The target was a bacterial polymerase nucleotidyl transferase domain-containing protein: MSTTARLSDQSIAAAVQALAEGAHPQKIVLFGSYARGDATADSDLDLLVIADEVNDRASEMVRLRRLLRPLRVPADVLVYSADEVSRWGAQTGTALYWALREGKVVYG

The starting binder was a nanobody: QVQLQESGGGLVQPGGSLRLSCAASGFTFSIADMGWVRQAPGEGREWVSAITGIFGDTYYADSVKGRFTIARDNVKNTLYLLMDSLKSDDTAVYYCARRRYYNLLTGEYYYYWGQGTQVTVSS

Residues are numbered sequentially along each chain, not by an antibody scheme. All structures and outcomes here were computed, and none was tested experimentally.

The site combined helices with an exposed strand. In the nanobody's CDR1, Thr28 and Ser30 hydrogen-bonded to target Gln26 and Ser86, and Ile31 rested on a helix. In CDR2, Ile54 and Phe55 covered a patch around target Ala90 and Leu100. In CDR3, Tyr101 and Tyr102 followed the strand around target Val105, while Leu104 and Leu105 reached the target's N-terminal helix.

The first design combined Ile54→Leu, Asp57→Tyr and Tyr102→His, and its predicted binding was much weaker. Originally, Ile54 had touched target Val85, Gly89, Ala90 and Leu100, Asp57 had formed a salt bridge with target Arg101, and Tyr102 had leaned on target Lys104. A neutral tyrosine cannot replace that salt bridge, but the variant could not be placed reliably, so the cause remained uncertain.

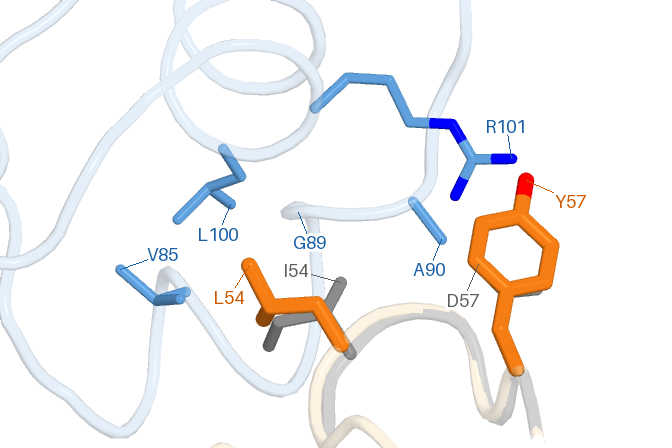
Ile54→Leu and Asp57→Tyr laid onto the earlier pose, with old side chains gray, new ones orange, and target Val85, Gly89, Ala90, Leu100 and Arg101 blue. Only one of the repeated predictions is pictured each time, with dashes for its possible hydrogen bonds; some don't hold up in repeat predictions, and the text doesn't count them.

Ser30→Ala, Ile54→Ala and Tyr101→Leu, also made on the starting design, were expected to hurt badly. They removed the hydroxyl that bonded to target Ser86, most of a hydrophobic CDR2 side chain, and the ring lying across target Val105, Val106 and Tyr107. Lost contact surface was a plausible cause, though no dependable pose was available to show it.

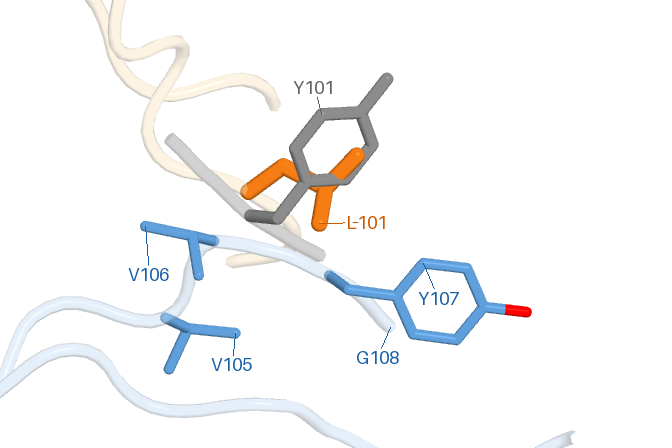
Tyr101→Leu beside target Val105, Val106, Tyr107 and Gly108.

With Ile31→Asn and Arg100→Thr, predicted binding was weaker. Ile31 had packed against target Ala82, Val85 and Ser86, whereas the polar Asn31 made only a backbone hydrogen bond to target Lys27. The short Thr100 lost arginine's bond to the backbone of target Gly108. Binder Thr28 and Ile54 also lost some packing, suggesting that the disturbance spread.

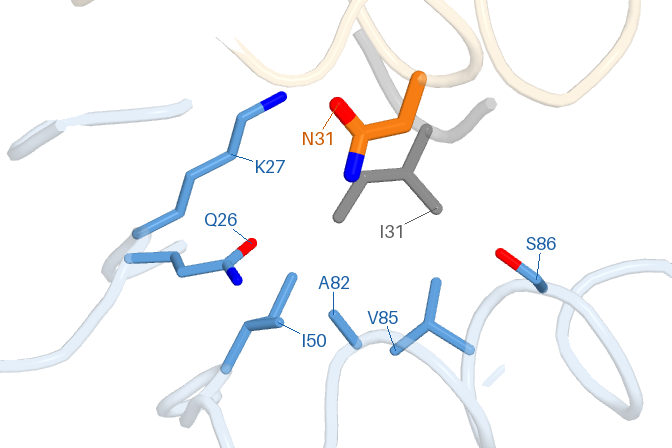
Ile31→Asn among target Lys27, Ala82, Val85 and Ser86.

Ile54→Val with Arg99→Lys gave stronger predicted binding, and this became the best design so far. Valine, branched like isoleucine but a carbon smaller, kept target Gly89, Ala90 and Leu100 and let go of Val85. Binder position 99 had no lasting contact with either side chain, so the contacts did not explain the gain.

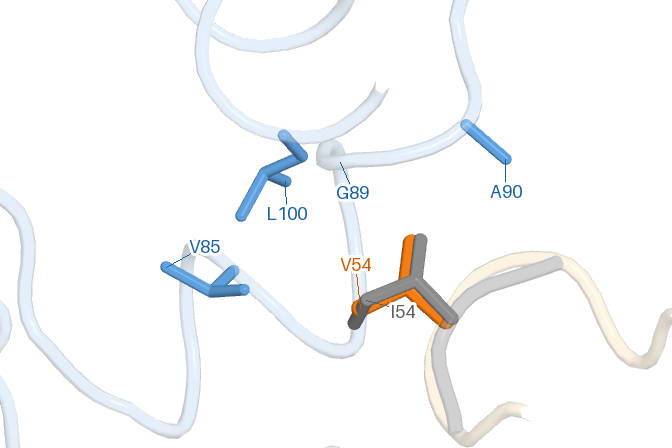
Ile54→Val near target Val85, Gly89, Ala90 and Leu100.

On that background, Phe55→Gln and Leu105→Tyr weakened predicted binding sharply. The Phe55 ring had nestled among target Ala90, Tyr97, Leu100 and Arg101, and glutamine offered only a hydrogen bond to the Leu100 backbone. Tyr105 kept target Asp9 and Ala13 but lost Gln10. Trading broad nonpolar packing for a polar bond was probably costly, although the swaps were not tested separately.

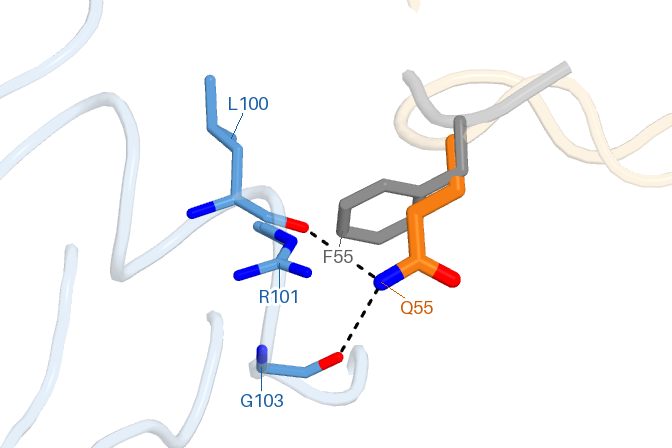
Phe55→Gln near target Leu100, Arg101 and Gly103, with the old binder laid onto the new pose.

Ala32→Phe and Gly53→Ala were together expected to help, and both were carried forward in the new best design so far. Ala32 in CDR1 had only grazed target Lys27, but phenylalanine reached Gln26, Lys27 and Gly108. Binder Ala53 made no steady contact, and Ile31 lost target Ser86. The ring likely filled unused space along the carbon stems of the target's polar side chains, though Ala53 may also have stiffened CDR2.

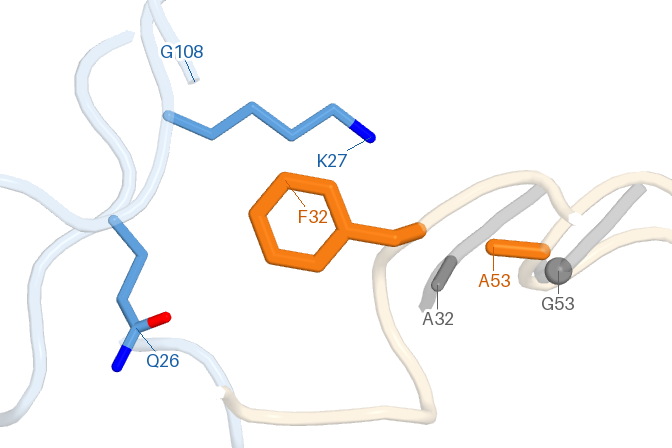
Ala32→Phe and Gly53→Ala, with target Gln26, Lys27 and Gly108.

Next came Phe32→Tyr and Arg100→Gln, for which predicted binding was weaker. Tyr32 held on to target Lys27 but not Gln26 or Gly108, while binder position 100 only brushed the target before and after. The added hydroxyl may have kept the ring from settling as phenylalanine had.

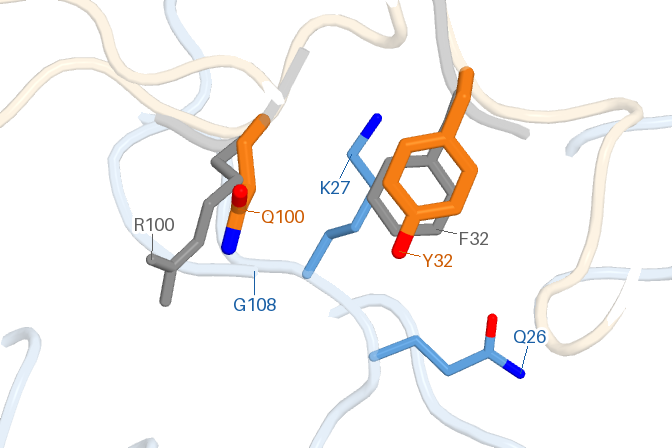
Phe32→Tyr and Arg100→Gln near target Gln26, Lys27 and Gly108.

Phe32→Lys with Arg98→Gln was expected to hurt. Lys32 packed only against target Lys27, a residue of the same charge. In the best design so far, binder Arg98 had hydrogen-bonded to the backbone of target Gly108, and the shorter glutamine did not. Either loss could have mattered.

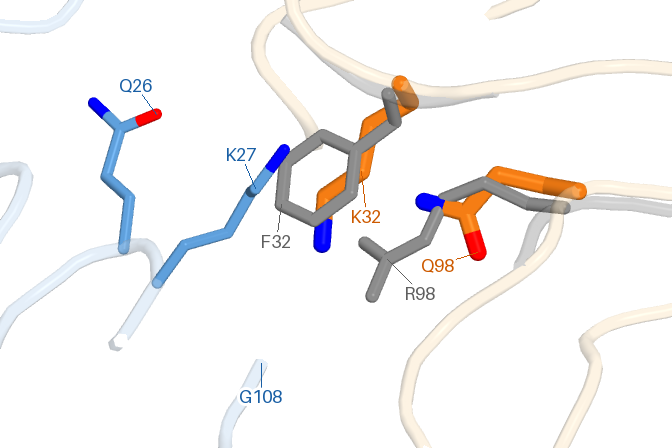
Phe32→Lys and Arg98→Gln beside target Gln26, Lys27 and Gly108.

Val54→Ile and Phe55→Leu left predicted binding about the same, and neither was kept. Ile54 gained target Val85 and Ser86 while losing Ala90. Leu55 retained target Ala90, Tyr97 and Arg101 but not Leu100. A sizeable aliphatic side chain could apparently stand in for the ring, at least with isoleucine beside it.

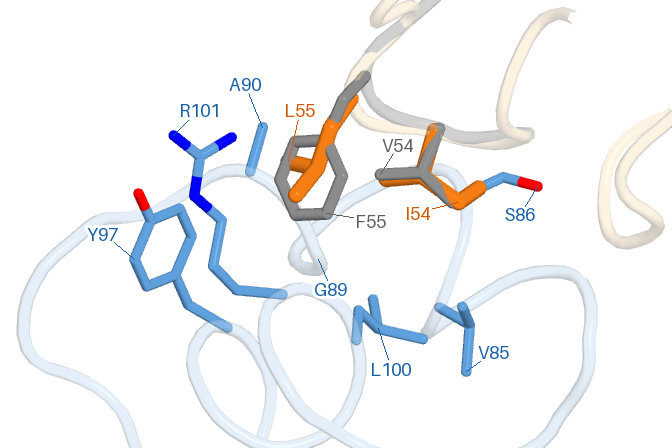
Val54→Ile and Phe55→Leu among target Val85, Ser86, Ala90, Tyr97, Leu100 and Arg101.

The design carrying Phe55→Val and Tyr102→Asn was predicted to bind far more weakly. Val55 reached only target Tyr97. Asn102 preserved the main-chain hydrogen bond to target Val105, which needs no particular side chain, but lost the packing against Lys104. Both replacements were probably too short to cover what the rings had covered.

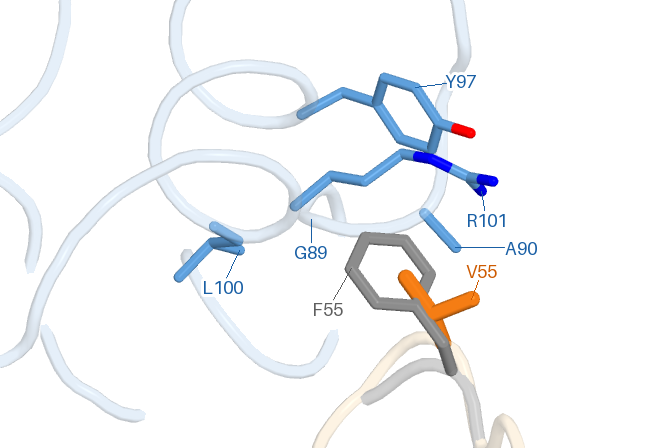
Phe55→Val facing target Ala90, Tyr97, Leu100 and Arg101.

Phe32→Ser and Leu104→Phe lowered predicted binding. The small Ser32 scarcely met target Lys27, binder Ile31 lost its backbone bond to that lysine, and binder Arg98 now brought a like charge close to it. Phe104 kept leucine's contacts with target Ile12 and Val106 and added Asp9. The losses around CDR1 seemed to outweigh anything gained on the helix.

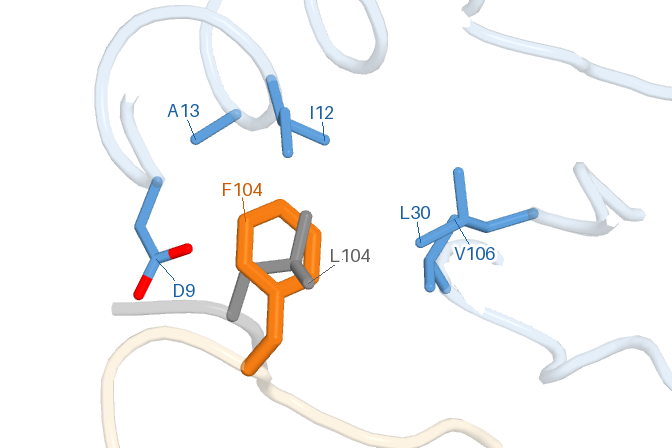
Leu104→Phe near target Asp9, Ile12, Ala13 and Val106.

After Phe27→Tyr, Phe32→Arg and Tyr102→Arg, predicted binding was much weaker. Binder position 27 lost a marginal touch on target Gln26. Arg32 hydrogen-bonded to the backbone of that glutamine but lay against the positive target Lys27. Arg102 kept the main-chain bond to target Val105 without covering Lys104. Each arginine had replaced a ring resting on a lysine, so repulsion may have compounded the lost packing.

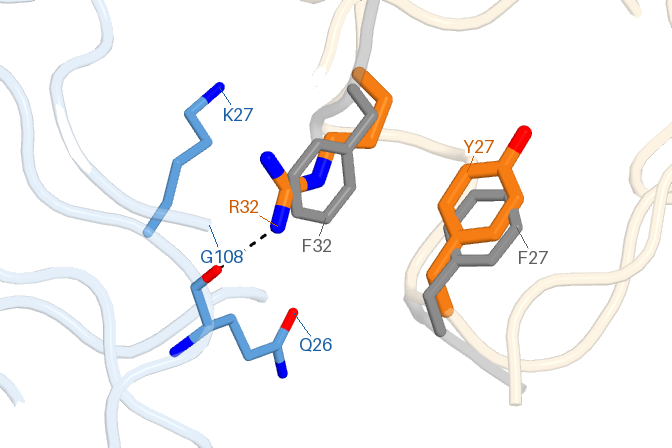
Phe27→Tyr and Phe32→Arg, with target Gln26, Lys27 and Gly108.

Thr28→Leu and Val54→Met were expected to hurt. Leu28 still touched target Ala82 but had no hydroxyl to bond with Gln26. Met54 kept target Gly89 and Leu100 and lost Ala90, and binder Ile31 slipped off target Ala82 and Val85. Extra hydrophobic bulk appeared to be a poor substitute for fit.

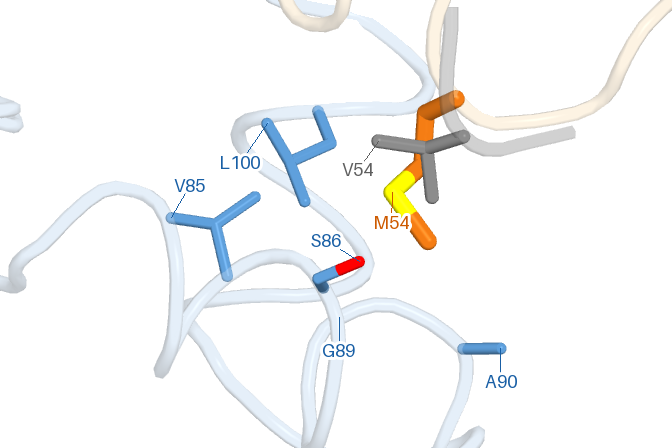
Val54→Met beside target Gly89, Ala90 and Leu100.

Pairing Ser30→Asp with Tyr101→Arg caused a large drop in predicted binding. Asp30 lost the hydrogen bond to target Ser86. Binder Tyr101 had spanned target Val105, Val106 and Tyr107, whereas the arginine met only Val106. A flexible, charged side chain presumably suited this hydrophobic strand less well than a flat ring, though the lost bond may have contributed too.

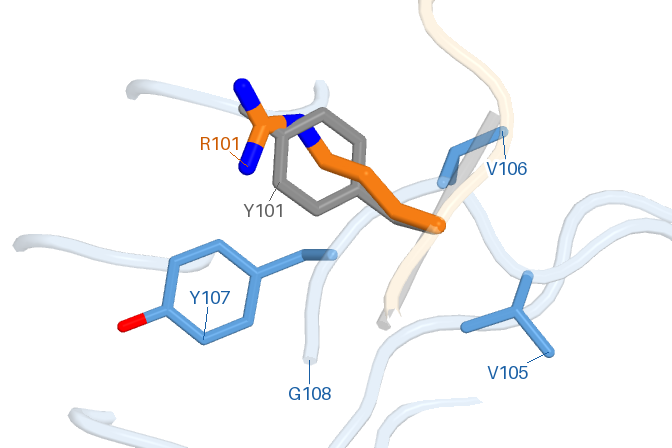
Binder Tyr101→Arg along target Val105, Val106, Tyr107 and Gly108.

Ile31→Tyr and Arg98→Asn were expected to hurt considerably. Tyr31 kept target Gln26, Ala82 and the backbone bond to Lys27, but lost Val85. Asn98 gave up the bond to target Gly108. Binder Thr28 also lost its contacts and Phe32 left target Gly108, which suggested that the bulky tyrosine had displaced part of CDR1.

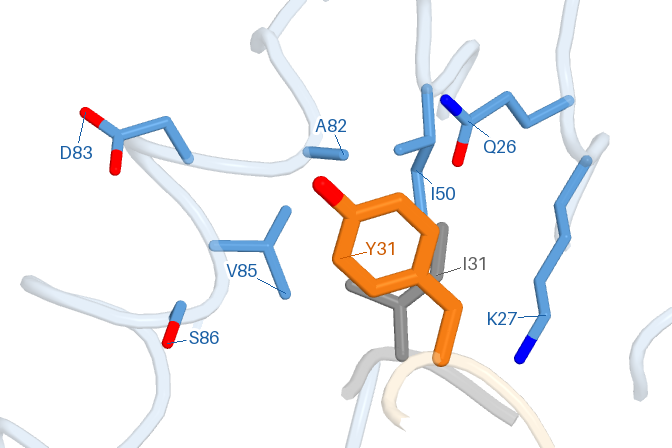
Ile31→Tyr among target Gln26, Lys27, Ala82 and Val85.

With Gly56→Asp in CDR2 and Asn103→Asp and Glu108→Arg in CDR3, predicted binding was stronger, and all three swaps were kept. None of these binder positions touched the target steadily before or after, so the contacts offered no explanation. Net charge was unchanged, but its redistribution or an effect on loop shape may have played a part.

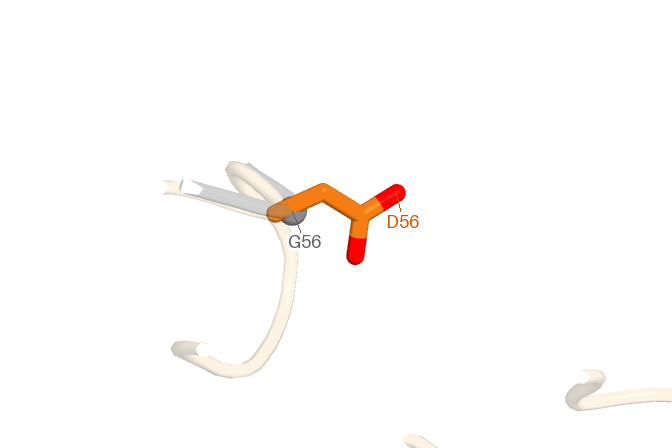
Gly56→Asp, with no target residue close enough to be drawn.

That design was the best overall, carrying Ala32→Phe, Gly53→Ala, Ile54→Val, Gly56→Asp, Arg99→Lys, Asn103→Asp and Glu108→Arg. Its interface was modelled with confidence, and its predicted binding was much stronger than at the start.

Its sequence was: QVQLQESGGGLVQPGGSLRLSCAASGFTFSIFDMGWVRQAPGEGREWVSAITAVFDDTYYADSVKGRFTIARDNVKNTLYLLMDSLKSDDTAVYYCARKRYYDLLTGRYYYYWGQGTQVTVSS

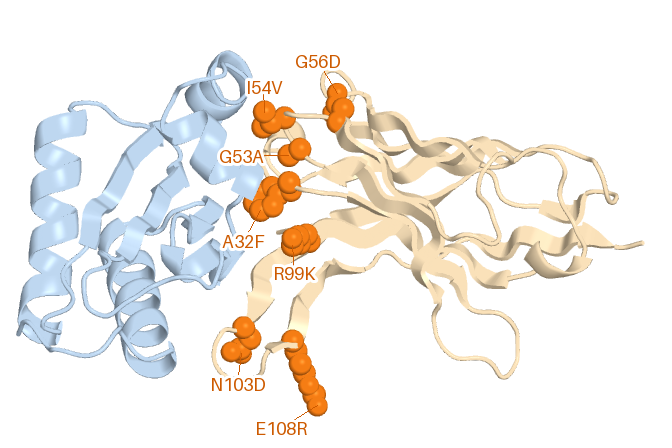
The final complex, with the target pale blue, the binder pale orange and the side chains that differ from the start as orange spheres.

Because swaps always came in groups, the preferences at single positions remained inferences. In CDR1, the predictions favored small hydroxyl side chains at 28 and 30 for target Gln26 and Ser86, isoleucine at 31 against target Ala82 and Val85, and phenylalanine at 32 over target Gln26, Lys27 and Gly108. In CDR2, they favored valine or isoleucine at 54, a large hydrophobic residue at 55 (phenylalanine, or leucine beside Ile54), and aspartate at 57 opposite target Arg101. In CDR3, they favored tyrosines at 101 and 102 along the target strand and leucines at 104 and 105 against the N-terminal helix, with Arg98 left in place.

The designs that fared worse in the predictions showed what to avoid: positive charges beside target Lys27 or Lys104, small or polar replacements for the interface rings, and extra bulk at binder positions 28 and 31.